Designing an antibody Fv against an ArsR family regulator

The target is an ArsR family transcriptional regulator from Opitutaceae.

Target sequence: MSPAVLRTTILAELAGAPHGTLTQEGLLTCVCQRLPGTTLADLRQELSWLRDRRLADYVPAPLDDDARTWTITTTGRAALKQ

Starting Fv: VH: EVQLVQSGAEVKKPGASVKVSCKASGYTISEYGIYWVRQAPGQGLEWIGEIQLFIDIINFNEKFKSRATLTVDTSTSTAYLELSSLRSEDTAVYYCAREGSDSYWGQGTLVTVSS VL: DIQMTQSPSSLSASVGDRVTITCKASQNVNQQLAWFQQKPGKAPKGLIRSASSLESGVPSRFSGSGSGTDFTLTISSLQPEDFATYYCQQLYDPPLTFGQGTKVEIK

Structure prediction before any mutation:
């Protein structure tokens, strides 16, 4: 599975969610339904890639990084249209 | 180490154009967006626009849209801002910047527009 | 365009003081807010991204908080090297506008 396919799937799942937002656990669940075999490590790597480029962002969870809530950005929505 | 190194200071007359370069090293320039900011003497920071090759997006502050051009030459790892129809109000230090978990800024390029 | 308003425009403080700078957005920007430090004659330096995430190498005395429209940068114990102008920037919707700046002077 290519990183580009995972990135697109992440953005699509966020864009379809209420307020463009999912918990990291909820996002993994949704992504795994579309891309079976996706690991948490794969998800973390591609979320980091997306955040570095302002396509997605998160609310920090000070005691547990896996409790983060992820939100698609305006730029992330624009990237899906390309 | 990520670095952005800009071209040297320029002096221009009103009506001319200027092209400021921003050479990136320590990463692949096409993988991140670059945006441009200017700062007039004694003033704050003003966002000009951005170019994001990896998603084929260019955005401008409307104030500059008719006069500004943003490009990236991947073979030389260099981003460019061209600003045409210069006025004295365009006198400023121009910065390029790359976003990310850490931000990186060029050293700035002074453009002086005077008759 | 989203307008960013900083308070105060300037302040004077002593080494060791707690300094608080606020930034207000004209509309919701979620947590997409960055803080920068700029010293005279130098390029801006990034401090905080996503309202509260410190950039690498930034001293832990810097912290950010807030979401939506109201944001705060705090320096818990001001140091001599913290003399600078501080800017907020919204990263929510282009143009990615900056606040007007807050000048921090050390007594």
């Amino acid at each position: 599975m290519s990183p580009a396919v995972l990135r697109t799937t992440i953005l699509a799942e966020l864009a379809g969610a209420p307020h463009g937002t999912l918990t990291q656990e909820g996002l993994l669940t949704c992504v795994c339904q579309r891309l079976p075999g996706t690991t948490l490590a794969d998800l973390r790597q591609e979320l980091s890639w997306l955040r570095d480029r302002r396509l997605a962002d998160y609310v920090p969870a000070p005691l547990d990084d896996d409790a983060r809530t992820w939100t698609i950005t305006t730029t992330g929505r624009a990237a899906l249209k390309q | 180490e990520v670095q952005l190194v800009q071209s040297g200071a320029e002096v221009k007359k009103p009506g001319a154009s200027v092209k400021v370069s921003c050479k990136a090293s320590g990463y692949t320039i096409s993988e991140y967006g670059i945006y441009w900011v200017r700062q007039a003497p004694g003033q704050g920071l003003e966002w000009i626009g951005e170019i994001q090759l990896f998603i084929d997006i260019i955005n401008f502050n409307e104030k500059f849209k008719s006069r500004a051009t943003l490009t990236v030459d991947t073979s030389t790892s260099t981003a460019y801002l061209e600003l045409s129809s210069l006025r004295s109000e365009d006198t400023a230090v121009y910065y390029c910047a790359r976003e990310g978990s850490d931000s990186y800024w060029g050293q700035g390029t002074l453009v002086t527009v005077s008759s | 365009d989203i307008q960013m308003t900083q308070s105060p425009s300037s302040l004077s403080a002593s080494v060791g003081d707690r300094v608080t700078i606020t930034c207000k957005a004209s509309q919701n920007v979620n947590q997409q807010l960055a803080w920068f430090q700029q010293k005279p004659g130098k390029a801006p330096k990034g401090l905080i991204r996503s309202a509260s995430s410190l950039e690498s190498g930034v001293p832990s005395r810097f912290s950010g908080s807030g979401s939506g429209t109201d944001f705060t940068l705090t320096i818990s114990s001001l140091q001599p090297e913290d003399f600078a102008t501080y800017y907020c920037q919204q990263l929510y919707d282009p143009p990615l506008t900056f606040g007007q700046g807050t000048k921090v002077e050390i007594k």

All effects on binding described here come from predicted structures, not from experiments. Each chain is numbered sequentially; H: and L: mark the antibody's heavy and light chains, and unprefixed residues are the target's.

Problem: The starting design is the first template. What does H:Gln52Phe + L:Gln31Phe, in CDR-H2 and CDR-L1, do to it?

Solution: The modelled interface improves, and this becomes the template. H:Gln52 only grazed Arg54 and Thr75, whereas H:Phe52 packs against helical Thr75. L:Phe31 keeps the contact with Val59, on a strand. Both rings plausibly cover nonpolar surface better than glutamine, though neither is tested alone.

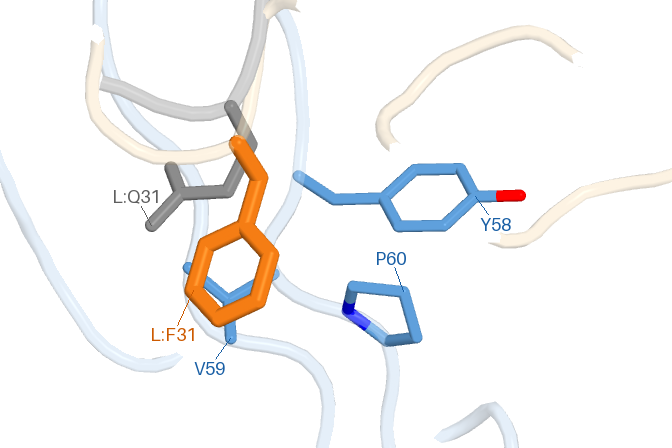
L:Gln31Phe beside Tyr58, Val59 and Pro60, with the old side chain gray, the new one orange and target residues blue. Dashes in these pictures mark polar contacts in a single prediction; the text counts only contacts that most of the models share.

Problem: How does H:Tyr32Asn + L:Phe31Tyr + L:Ser50Gly, spanning CDR-H1, CDR-L1 and CDR-L2, fare?

Solution: It is predicted to bind more weakly. H:Asn32 trades ring packing on Asp52 and Arg53 for a hydrogen bond to the Asp52 backbone. L:Gly50 lacks the hydroxyl that bonded to Arg51 and Asp57. L:Tyr31 still meets Val59, so the other two swaps are likelier causes.

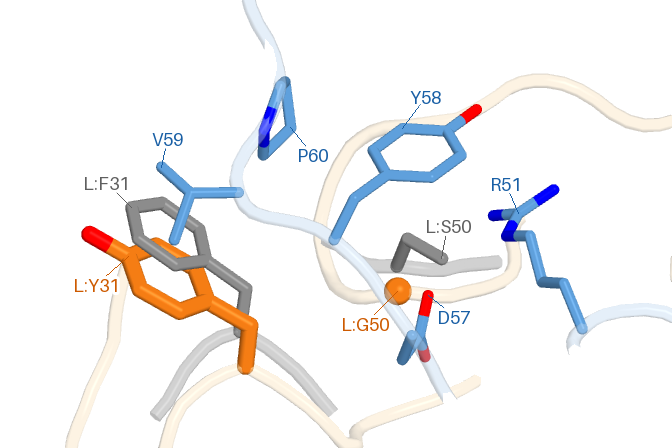
L:Phe31Tyr and L:Ser50Gly with Arg51, Asp57 and Val59.

Problem: What follows from L:Phe31Val + L:Asp93Ala, the latter in CDR-L3?

Solution: Predicted binding is essentially unchanged, so the template stays. Valine still packs against Val59. Alanine gives up a hydrogen bond to Thr74, perhaps offset by new contacts from L:Gln32 to Thr73 and L:Ser53 to Arg51.

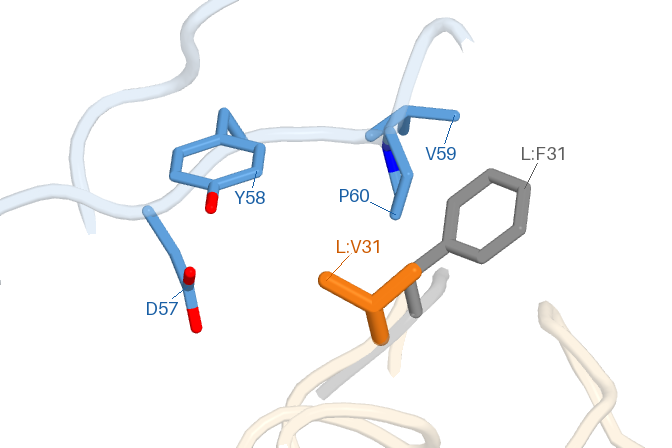
L:Phe31Val near Asp57, Tyr58, Val59 and Pro60.

Problem: Suppose the trial is L:Phe31Val + L:Leu91Glu, again reaching into CDR-L3?

Solution: The modelled interface deteriorates. Valine holds Val59, and glutamate lies against the loop residue Arg54, which leucine only brushed, but forms no salt bridge. Since valine was just tolerated, the cost may come from burying a poorly paired charge.

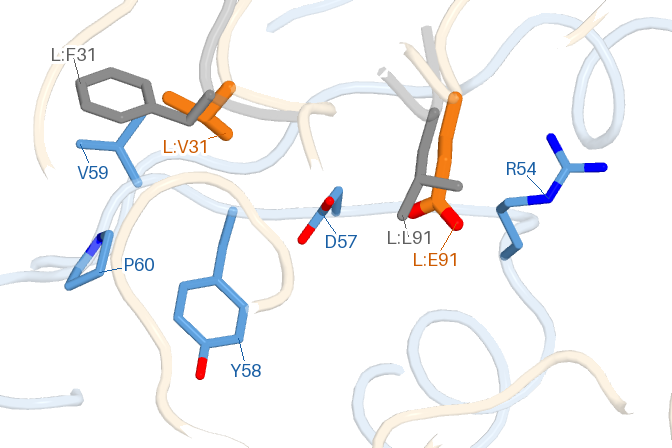
L:Phe31Val and L:Leu91Glu with Arg54 and Val59.

Problem: What is the effect of H:Tyr32Phe + L:Phe31Leu?

Solution: This pair is predicted to bind more weakly. H:Phe32 keeps Arg53 but loses Asp52. Leucine spreads over Tyr58, Val59 and Pro60, yet hydrogen bonds from L:Ser50 to Asp57 and from the L:Tyr92 backbone to Thr74 disappear. Those losses may outweigh the wider packing.

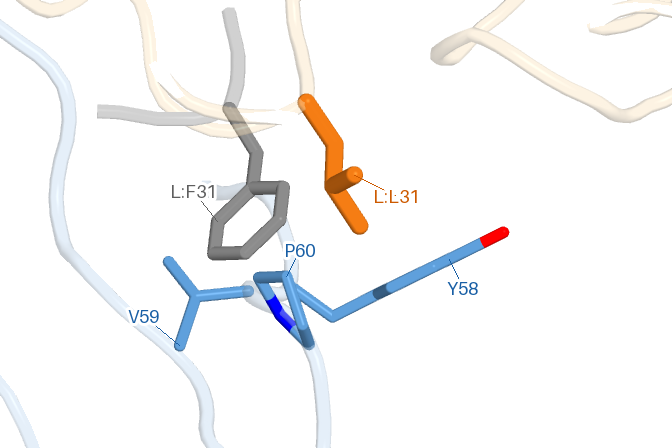
L:Phe31Leu beside Tyr58, Val59 and Pro60.

Problem: How does the template respond to H:Gly100Tyr + L:Phe31Ile, the former in CDR-H3?

Solution: The modelled interface deteriorates sharply. Tyrosine packs on Asp52 and Arg54, where glycine scarcely met Asp52, and isoleucine covers Tyr58 and Val59. However, neighboring H:Ser101 loses its backbone hydrogen bond to Asp52, suggesting that the added bulk displaces the loop.

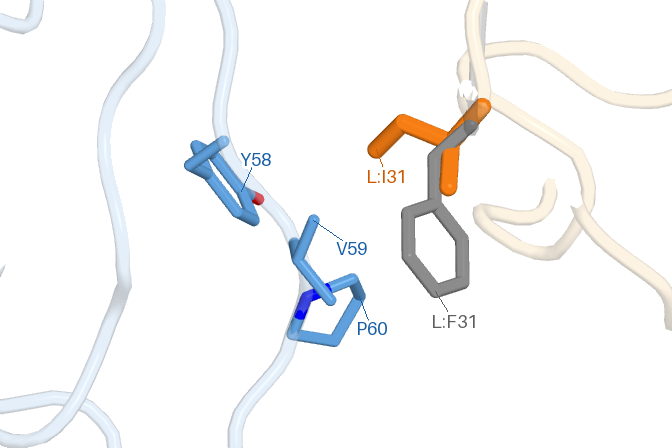
L:Phe31Ile beside Tyr58, Val59 and Pro60.

Problem: What about H:Tyr32Trp + L:Pro94Ser, in CDR-H1 and CDR-L3?

Solution: Predicted binding holds steady, and the template is retained. Tryptophan lies on Asp52 and Arg53 as tyrosine did, so a larger ring seems to fit. Serine loses only proline's faint touch on Thr74.

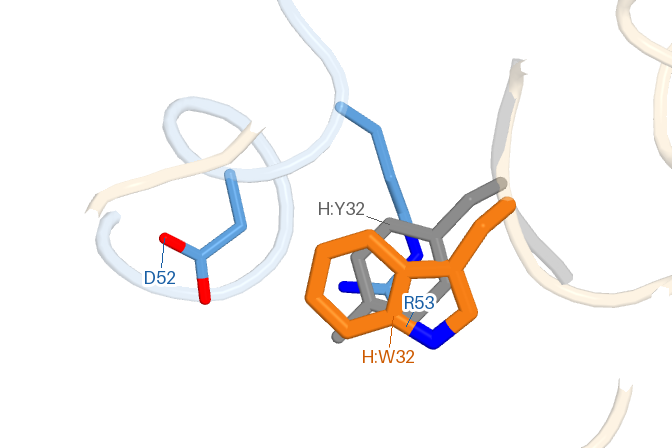
H:Tyr32Trp with Asp52 and Arg53.

Problem: What happens with H:Ser101Asn + L:Leu91Phe, one in each CDR3?

Solution: The design is predicted to bind more tightly and becomes the template. Asparagine keeps serine's hydrogen bonds to Asp52, packs against it and adds a bond to Arg51; an amide can both donate and accept, suiting these opposite charges. L:Phe91 packs on Arg54, possibly offering a cation–π contact. CDR-H2 also reaches Gln82. Either swap could drive the gain.

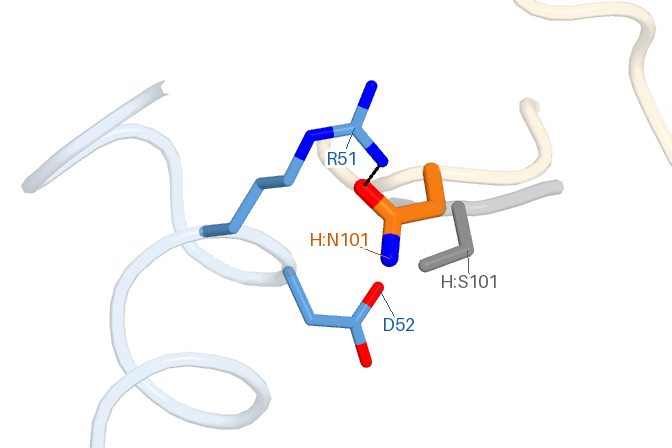
H:Ser101Asn with Arg51 and Asp52.

Problem: Consider H:Phe54Tyr + H:Ile57Leu + L:Glu55Leu, in CDR-H2 and CDR-L2. What results?

Solution: It is predicted to bind much more weakly. Tyrosine keeps the packing on Trp49 and Arg53 and bonds to the Arg53 backbone. H:Leu57 holds Ala78 but drops Gln82, while L:55 has no stable contact either way. Hydrogen bonds from H:Asp56 to Gln82 and H:Asn101 to Arg51 vanish, but others form, and the contacts hardly explain so large a fall.

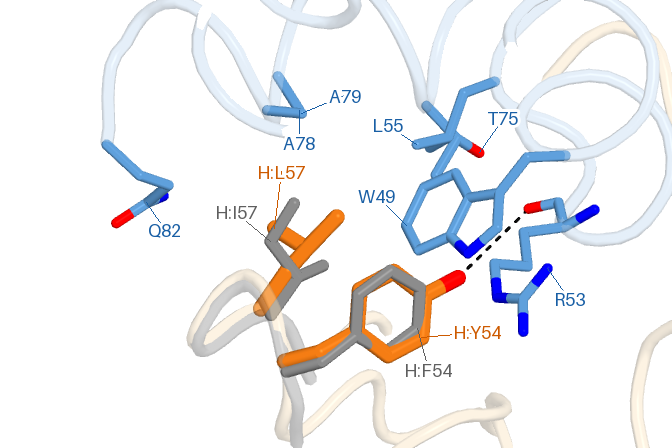
H:Phe54Tyr and H:Ile57Leu with Trp49, Arg53, Ala78 and Gln82.

Problem: What comes of H:Tyr35Leu + H:Glu99Ile + L:Gln32Glu, in CDR-H1, CDR-H3 and CDR-L1?

Solution: The modelled interface improves, and all three are carried forward. H:99 exchanges its salt bridge to Arg54 for a backbone hydrogen bond; H:35 has no steady contact before or after. L:Glu32 replaces a hydrogen bond to Asp57 with packing, despite their like charges. Framework L:Arg49 now salt-bridges Asp57 and engages Arg51, which may compensate, although H:Asn101 loses one bond to Asp52. No swap can be singled out.

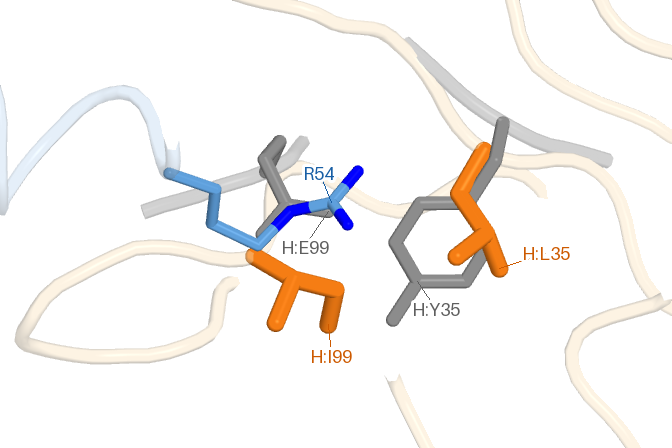
H:Glu99Ile and H:Tyr35Leu near Arg54.

Problem: How does H:Tyr32Phe + H:Phe52Leu compare with this template?

Solution: Predicted binding barely moves, and neither swap is kept. H:Phe32 loses tyrosine's hydrogen bonds to Asp52 and Arg53 but packs on both, suggesting that the ring matters more than the hydroxyl. Leucine loosens contact with Arg54 and Thr75, while H:Phe54 picks up Leu55.

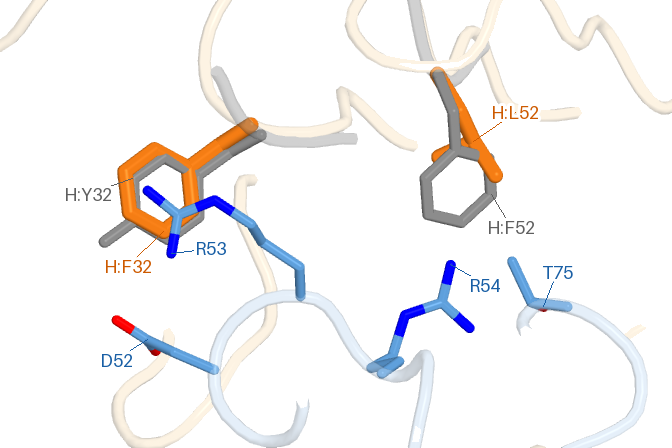
H:Tyr32Phe and H:Phe52Leu with Asp52, Arg53, Arg54 and Thr75.

Problem: What does L:Phe31Asn + L:Ser50Trp do?

Solution: The modelled interface deteriorates greatly. L:Phe31 had covered Asp57, Tyr58, Val59 and Thr71; asparagine instead hydrogen-bonds to Asp57 and the Tyr58 backbone. Tryptophan replaces serine's bonds to Arg51 and Asp57 with packing, and two heavy-chain contacts with Arg54 go. Each site probably receives the chemistry better suited to the other.

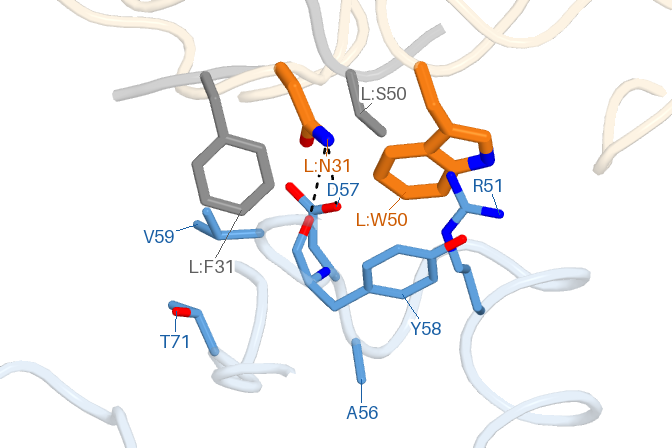
L:Phe31Asn and L:Ser50Trp with Arg51, Asp57, Tyr58, Val59 and Thr71.

Problem: What is expected of H:Glu31Asp + H:Asp56Asn, in CDR-H1 and CDR-H2?

Solution: The modelled interface is about as good, so the template stands. H:31 bonds to Arg53 through its backbone, which a shorter side chain preserves. H:56 only skims Gln82, charged or not.

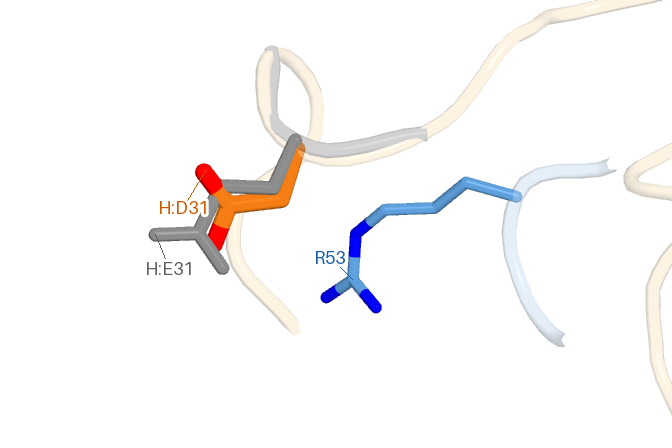
H:Glu31Asp beside Arg53.

Problem: Where does H:Phe52Trp + H:Ile57Leu lead?

Solution: Predicted binding stays level, and the template remains. Tryptophan adds Arg53 to the packing on Arg54 and Thr75, and leucine meets Ala78 as isoleucine did. This tolerance hints that H:Phe54Tyr or L:Glu55Leu caused the earlier fall involving H:Ile57Leu.

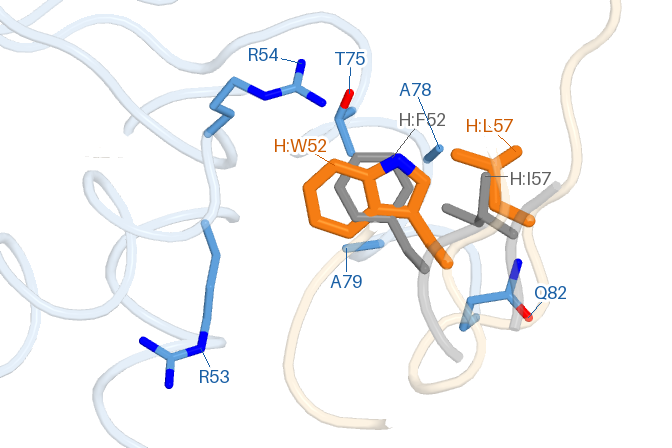
H:Phe52Trp and H:Ile57Leu with Arg53, Arg54, Thr75 and Ala78.

Problem: How does H:Tyr32Ser + L:Phe31Leu perform?

Solution: It is predicted to bind more weakly. Serine gives up tyrosine's bonds and packing on Asp52 and Arg53, and leucine only grazes Tyr58 and Val59. A new salt bridge from H:Arg98 to Asp52 apparently cannot replace the two rings.

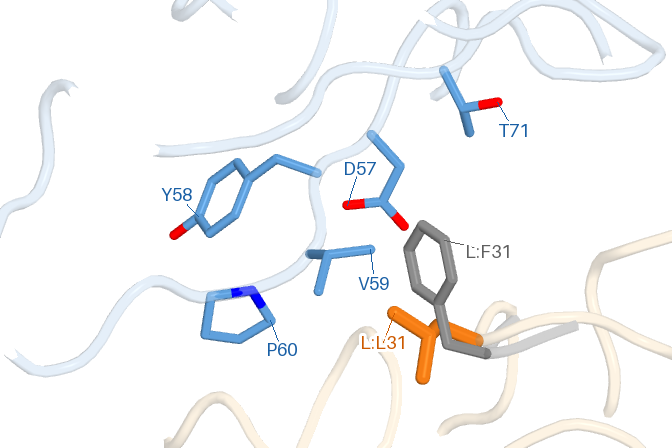
L:Phe31Leu near Asp57, Tyr58, Val59 and Thr71.

Problem: What if H:Asn101Ser + L:Glu32Gln restores two starting residues?

Solution: The modelled interface deteriorates. Serine bonds to Arg51 and Asp52 but lacks asparagine's packing. Glutamine removes the like-charge pairing yet scarcely reaches Asp57, while L:Arg49 lets go of Arg51 and H:Ile99 loses its bond to Arg54. The template's pair may help hold those neighbors in place.

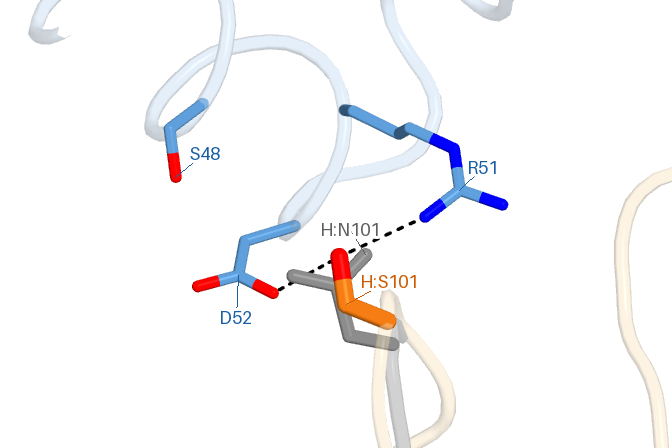
H:Asn101Ser with Ser48, Arg51 and Asp52.

Problem: What follows H:Phe52Leu + L:Ser53Thr + L:Leu96Lys, in CDR-H2, CDR-L2 and CDR-L3?

Solution: Weaker binding is predicted. Threonine gains a hydrogen bond to Arg51, but H:Leu52 and L:Lys96 only brush Thr75, and Arg54 loses its H:Glu50 salt bridge and H:Ile99 bond. As H:Leu52 was tolerated before, suspicion falls on placing a positive charge where L:Leu96 bordered Arg54.

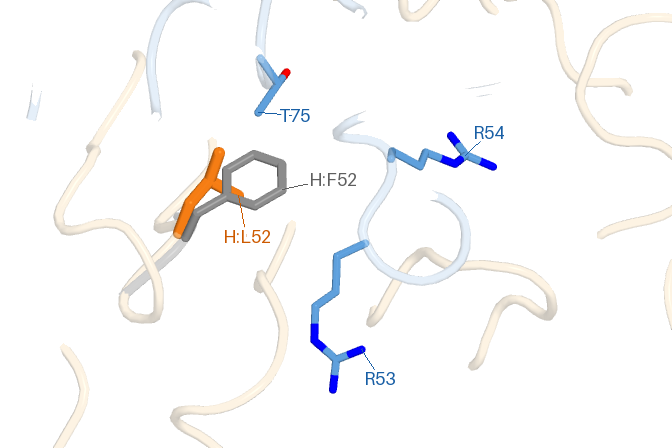
H:Phe52Leu with Arg53, Arg54 and Thr75.

Problem: What is the outcome of H:Phe54Trp + L:Phe31Leu + L:Phe91Ser?

Solution: The design is predicted to bind far more weakly. Tryptophan keeps Arg53 but loses Trp49, leucine retains only Val59, and serine hardly reaches Arg54, which also loses H:Phe52 and H:Ile99. Thinner packing at all three sites probably adds up.

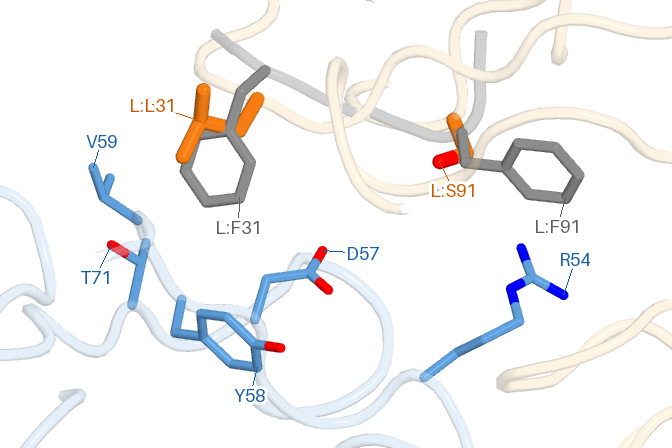
L:Phe31Leu and L:Phe91Ser with Arg54, Asp57, Tyr58, Val59 and Thr71.

The best design overall, predicted to bind far more tightly than the start, carries H:Tyr35Leu + H:Gln52Phe + H:Glu99Ile + H:Ser101Asn + L:Gln31Phe + L:Gln32Glu + L:Leu91Phe.

Final Fv: VH: EVQLVQSGAEVKKPGASVKVSCKASGYTISEYGILWVRQAPGQGLEWIGEIFLFIDIINFNEKFKSRATLTVDTSTSTAYLELSSLRSEDTAVYYCARIGNDSYWGQGTLVTVSS VL: DIQMTQSPSSLSASVGDRVTITCKASQNVNFELAWFQQKPGKAPKGLIRSASSLESGVPSRFSGSGSGTDFTLTISSLQPEDFATYYCQQFYDPPLTFGQGTKVEIK

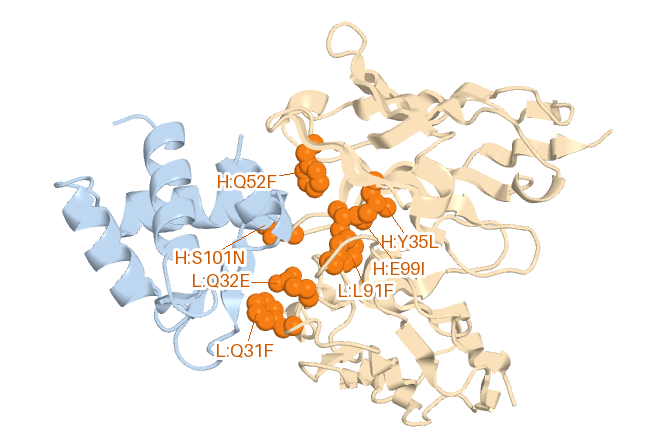
The final complex, with the target pale blue, the binder pale orange and changed side chains as orange spheres.

The predictions favor a binder centered on the target's Arg51 to Arg54. Arg54 takes a salt bridge from H:Glu50, a backbone bond from H:Ile99 and packing from L:Phe91 and H:Phe52, although H:52 also tolerates leucine or tryptophan. Asp52 and Arg53 suit an aromatic ring at H:32, and Trp49 suits phenylalanine at H:54. Arg51, Asp52 and Asp57 favor compact hydrogen bonders at H:101 and L:50, supported by L:Arg49 and accompanied by L:Glu32. The strand surface around Val59 favors a hydrophobic L:31, with phenylalanine the safest choice, while Ala78 and Ala79 take aliphatic side chains at H:57 and H:55.

Since every swap came in company, the cautions are inferences: the predictions disfavor bulk at H:100, replacing L:Ser50 with glycine or tryptophan, small polar residues at H:32, enlarging H:Phe54, glutamate or serine at L:91, and lysine at L:96.